The target is dUTPase from Salinicoccus roseus: MVQGGKEMINSTLTLSRPAINWLLKMQKKLDLEIKKKKDITNREWKEEFTAKHSLAINIEVSEFINECHDLWKYWKNKPVNKERILDEAIDVLHFIMLHWIKLNGKGETLWNTHRLYAEGVADLPVDDVALEQLQNHDDIAMKLAILLKVLEHYGFTEQDIIEQYKRKNAINFERLEEGY

The starting design is a 64-residue minibinder: RKSFQEMKYEFLKKGAEKLAEEYENSADPELYRRFEEALAAFEANKNDENKDELKKLAIEVLDL

The two are predicted to dock like this:
């Protein structure tokens, strides 16, 4: 009857298997629409956009870190804006999914690997070092695990992440319709 | 203190150690044995080859 004795129980925030698969599906749709609207071939996307996609994720991570200023910006006493933190986190999440898809990664693999890394970083204090780790890792599943650990620190849940993603996803398609 | 690379290895090691502690699996004892050997090999010699093998086997254990 029971097979649950072999299941790893995660001690920190992770995304469920359905959430991972849904996010990848939505990102594939967005990428296809962008390629169509901007007249970008699949070959160009894969072979000529590597630097652009690398810059994009690095910039979005930096913008996220800037919103988490209570963790590093010792000269600033202004409270953080949690809504802005989540908003920037969704931009990072978009590029995490984009990079995983470009690696031909399977949803099952991302789900399992980020859960493994979530336990690896479970005892990592959420501070300026954690933000540096988020910035410096090129392993996409590790970036996801650290992003989620920082979001958990600010009190966000999977539901918060998915609802914000849905809002921003609608905006992204609106911008494509307008020629952005 | 620790370099970026050293922390990357530490995060994998800690995740794998947690999996080893919580995983009790008679369904695929050979896979579990290979995973534990890969963890021991990685702990003994931290390099990318051993990291990749440990990561692969840990994911296979999780997929059971």
């Amino acid at each position: 009857m029971v097979q649950g004795g072999k299941e790893m129980i995660n001690s920190t925030l992770t995304l469920s298997r359905p959430a991972i698969n849904w996010l990848l599906k939505m990102q594939k749709k967005l990428d296809l629409e962008i390629k169509k609207k901007k007249d970008i071939t699949n070959r160009e996307w894969k072979e000529e956009f590597t630097a652009k996609h690398s810059l994009a994720i690095n910039i979005e991570v930096s913008e996220f870190i800037n919103e988490c200023h209570d963790l590093w910006k010792y000269w600033k006493n202004k409270p953080v804006n949690k809504e802005r933190i989540l908003d920037e986190a969704i931009d990072v999440l978009h590029f995490i999914m984009l990079h995983w898809i470009k690696l031909n990664g399977k949803g099952e693999t991302l789900w399992n690997t980020h859960r493994l890394y979530a336990e690896g970083v479970a005892d990592l204090p959420v501070d300026d070092v954690a933000l540096e780790q988020l910035q410096n890792h090129d392993d996409i599943a590790m970036k996801l695990a650290i992003l989620l650990k920082v979001l958990e620190h600010y009190g966000f849940t999977e539901q918060d992440i998915i609802e914000q993603y849905k809002r921003k996803n609608a905006i992204n398609f609106e911008r494509l319709e307008e020629g952005y | 203190r620790k370099s970026f690379q050293e922390m990357k290895y530490e995060f994998l090691k800690k995740g794998a150690e947690k999996l080893a502690e919580e995983y009790e699996n008679s369904a695929d004892p050979e896979l579990y044995r290979r995973f534990e050997e890969a963890l021991a090999a990685f702990e003994a010699n931290k390099n990318d080859e051993n990291k990749d093998e440990l990561k692969k086997l840990a994911i296979e254990v999780l997929d059971l």

The site is a largely helical surface, with target L116, Y117, G120, V121 and M142 flanked by polar residues. The binder meets it with helices 1 and 3, and also reaches the target's N-terminal stretch around M8. All structures and binding changes here are computed, not measured.

## F11D + L62M

Q: Does F11D + L62M retain less affinity than the starting design, our baseline?

A: Yes, it is predicted to retain far less. Binder F11 originally rests against target G120, V121, L124, Q133 and M142, while binder L62 meets target M8, N112 and L116. The mutant cannot be placed reliably. Burying a charged aspartate in a greasy patch is a plausible cause, though the replacements are not separated.

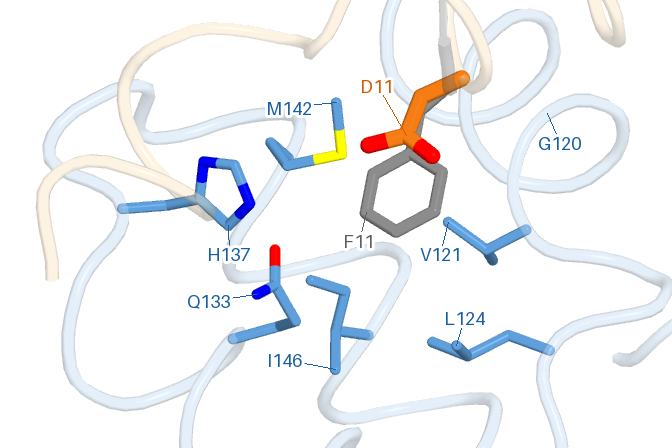
F11D overlaid on the baseline pose, with the old side chain gray, the new one orange, and target residues including V121, L124 and M142 blue. Each close-up shows one of several predicted models, with close polar atoms joined by dashes; the text follows the consensus of the predictions, so the two can differ.

## L19Q + L62M

Q: Does L19Q + L62M leave the target more firmly bound than the baseline does?

A: No, modelled binding is much weaker. Both binder leucines originally touch target M8, and the mutant's position is uncertain. L62M has now appeared in two poor mutants, but each also swaps a hydrophobic residue for a polar one, so the blame stays unclear.

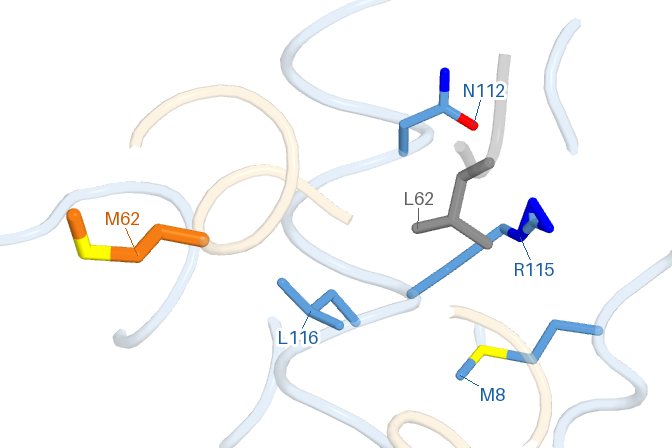
L62M overlaid on the baseline pose, beside target M8, N112, R115 and L116.

## K8L + L12I

Q: Should I prioritize K8L + L12I when choosing binders to make?

A: No, predicted binding falls sharply. In the baseline, binder K8 touches target H137 and binder L12 touches target Y117. Altered branching might disturb the fit of helix 1, but there is no dependable mutant pose to check.

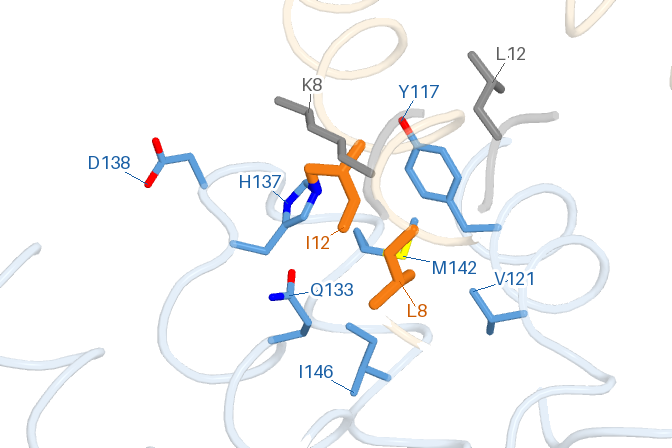
K8L + L12I near target Y117, H137 and M142.

## A58W + L62Y

Q: Could A58W + L62Y boost binding?

A: No, it is expected to reduce binding greatly. Binder A58 and L62 both lie against target L116, and the mutant finds no convincing placement. Two bulky aromatics may be more than this face of helix 3 can accommodate.

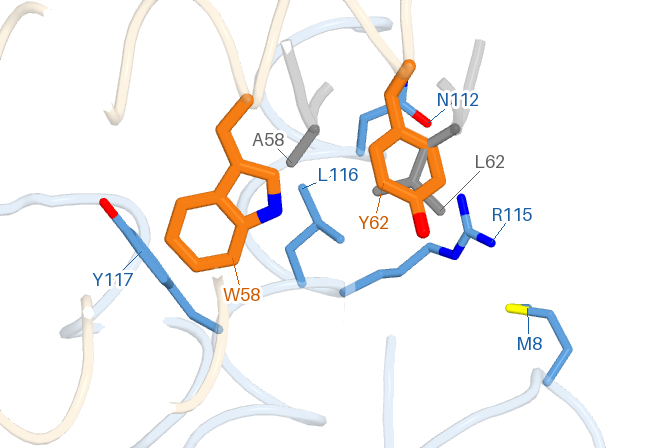
A58W + L62Y near target N112, R115, L116 and Y117.

## E24Q

Q: Does E24Q retain less affinity than the baseline?

A: Yes, its computed affinity is lower. The replacement removes a negative charge from helix 1, but neither side chain keeps in touch with the target, so contacts do not explain the loss.

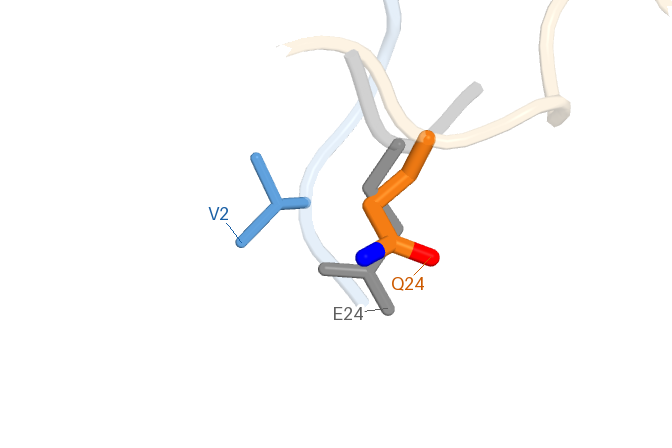
E24Q shown with target V2.

## K55E

Q: I'm curious: does K55E hold the target more firmly?

A: Yes, it is predicted to, and it becomes the baseline. On helix 3, binder K55 lies against target Y117 and forms a salt bridge with target D139. Glutamate keeps the tyrosine contact and adds a hydrogen bond to it, while putting a like charge near the aspartate.

Helix 1 contacts shift too: binder F4, K8 and F11 gain target E132, M142 and Y117 respectively, and the first two lose target H137. The hydrogen bond and new packing may outweigh the lost salt bridge.

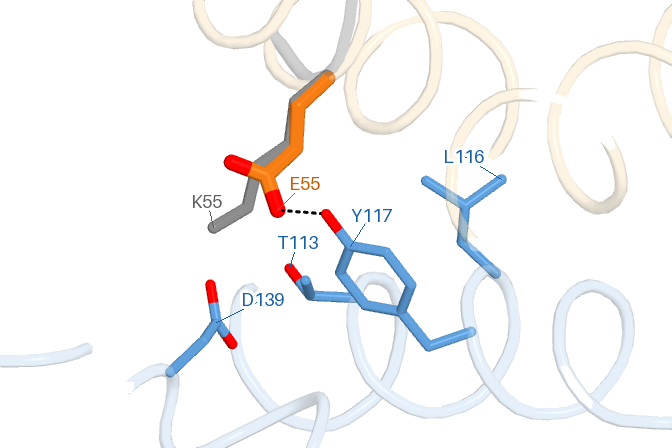
K55E beside target T113, L116, Y117 and D139.

## L64Q

Q: Does L64Q deserve priority?

A: Not particularly: predicted binding is about the same, and the baseline stays. Neither leucine nor glutamine makes a lasting target contact from the binder's C-terminal loop. Binder L19 loses target M8 at no apparent cost.

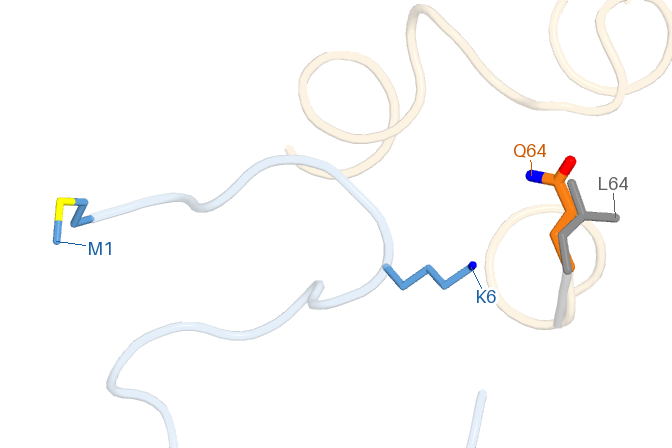
L64Q shown with target M1 and K6.

## F11L

Q: Could F11L strengthen binding?

A: No, computed binding drops steeply. The ring of binder F11 spans target Y117, G120, V121, L124, Q133 and M142, of which leucine reaches only V121 and M142. New contacts elsewhere do not compensate. Hydrophobicity alone seems insufficient here: target G120 has no side chain, which probably leaves room for a broad, flat ring.

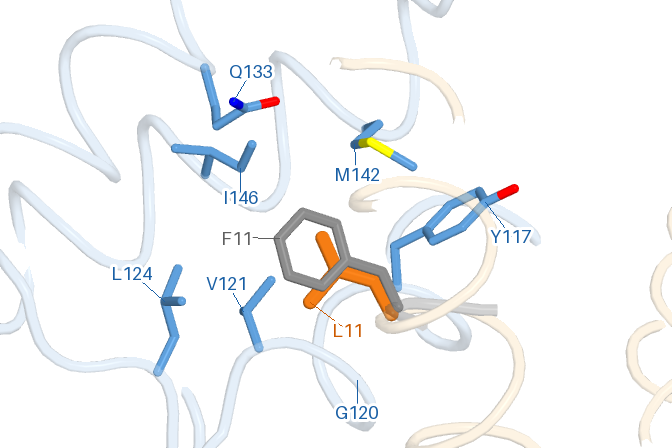
F11L among target Y117, G120, V121, L124 and M142.

## E22M + V61E

Q: Does E22M + V61E give up affinity?

A: Yes, a great deal in the prediction. Binder E22 hydrogen-bonds to the backbone of target I9, a role methionine is poorly suited to, while binder V61 has no regular target partner. With the mutant's pose unresolved, either a lost bond or a new charge unsettling helix 3 could be responsible.

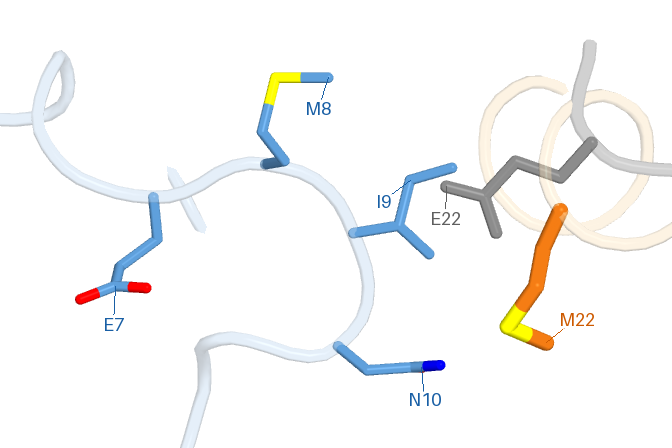
E22M beside target E7, M8, I9 and N10.

## L19I + L64Q

Q: Is the target bound more firmly with L19I + L64Q?

A: Yes, modelled binding is firmer, and both replacements join the baseline. Binder residue 19 trades target M8 for a light touch on target L116, and binder Q64 grazes target K6. Binder L12 also gains target L116, and binder F4 regains target H137. Since L64Q alone is neutral, L19I probably drives the gain, perhaps by reseating helix 1, though the pair may cooperate.

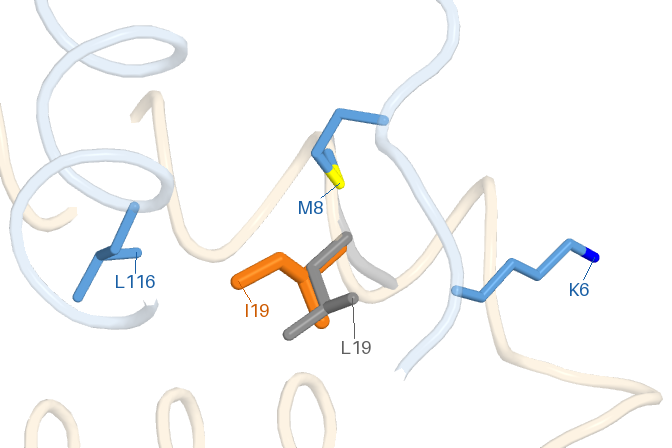
L19I shown with target K6, M8 and L116.

## I19L + N25D

Q: Should I move I19L + N25D up my list?

A: No, expected binding falls. The restored leucine returns to target M8, and binder L12 loses target L116. Binder residue 25, in a loop, has no consistent target contact in either form. This supports isoleucine at 19, although N25D may contribute.

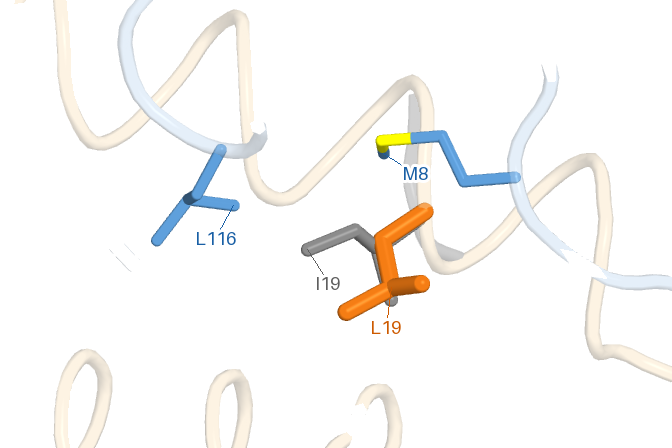
I19L near target M8 and L116.

## K8A

Q: Could K8A improve binding?

A: Yes, predicted binding rises, and K8A is carried forward. Lysine and alanine both touch target M142, so the contacts offer no clear explanation. Alanine favors helices and removes a flexible, charged side chain from a nonpolar neighbor, either of which might help.

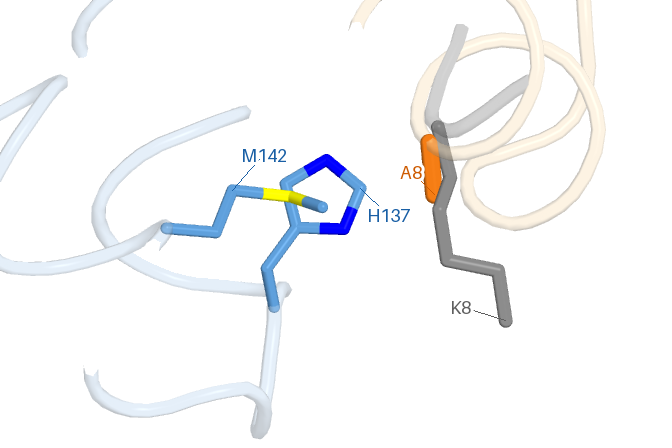
K8A beside target H137 and M142.

## K14R + I59E

Q: Does K14R + I59E keep less affinity than the baseline?

A: Yes, far less, as modelled. Binder residue 14 touches target G120 either way. Binder residue 59 keeps target N112 but trades T113 for T109, and binder L62 loses target R115. Replacing a snug isoleucine with a charge seems the likelier cause, but arginine cannot be cleared.

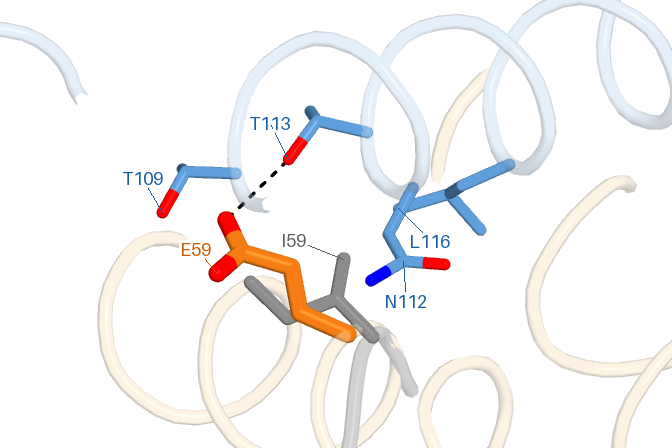
I59E beside target T109, N112, T113 and L116.

## F4P

Q: Does F4P give a firmer hold on the target?

A: No, the predicted hold is about as firm, so the baseline stands. Binder F4 touches target E132, Q133, N136 and H137, of which proline keeps only N136. Binder E22 moves from target E119 toward I9, possibly offsetting the loss. Proline is also often tolerated near the start of a helix.

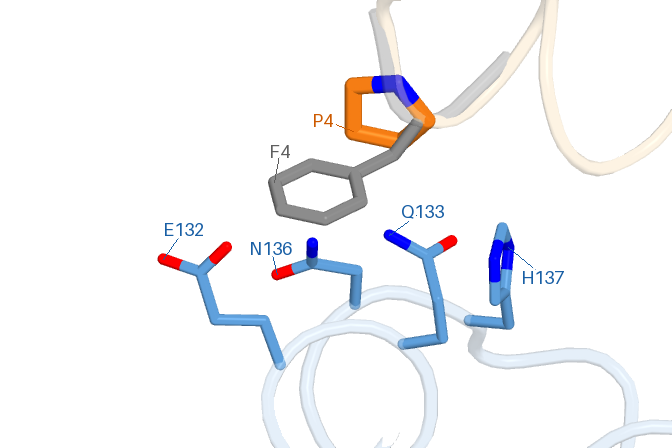
F4P near target E132, Q133, N136 and H137.

## R1K

Q: Is there reason to prioritize R1K?

A: No, computed binding is essentially unchanged, and arginine stays. Both side chains form a salt bridge from the binder's N-terminus to target E132, so either positive residue appears to serve.

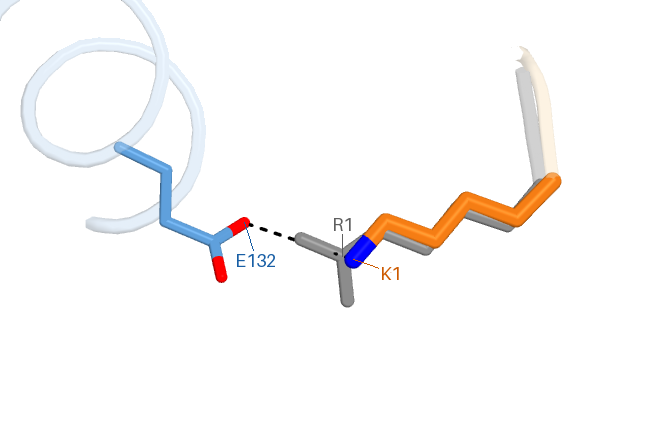
R1K beside target E132.

## The resulting design

The best design carries K8A + L19I + K55E + L64Q and is predicted to bind far better than the start, with a confidently modelled interface.

Its sequence is: RKSFQEMAYEFLKKGAEKIAEEYENSADPELYRRFEEALAAFEANKNDENKDELEKLAIEVLDQ

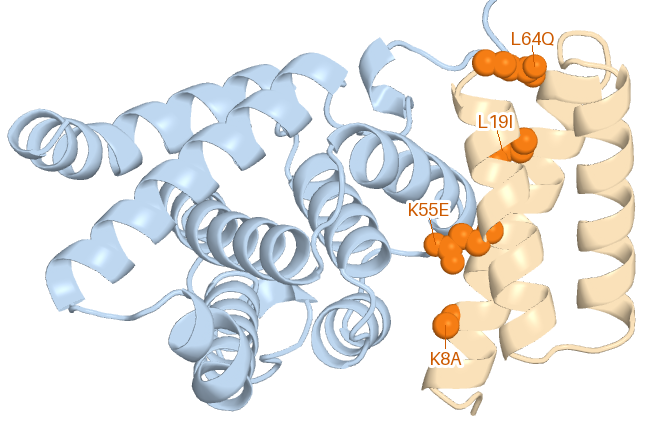
The final complex, with the target pale blue, the binder pale orange, and side chains that differ from the start as orange spheres.

## What this target wants

The predictions most clearly favor phenylalanine at binder position 11, covering the patch around target G120, V121 and M142. Nearby, they favor keeping binder L12, A58, I59 and L62 as a nonpolar face against the target helix from N112 to Y117, although that evidence comes from paired replacements.

They also prefer a small alanine at binder position 8, probably isoleucine at 19, and glutamate at 55 beside target Y117, despite the neighboring acid. Binder positions 1, 4 and 64 tolerate the replacements tried.

The predictions argue against shrinking binder F11 and, less certainly, against a negative charge at 11 or 59 or bulky aromatics at 58 and 62 together. They also favor leaving binder E24 alone, even though it makes no lasting contact with the target.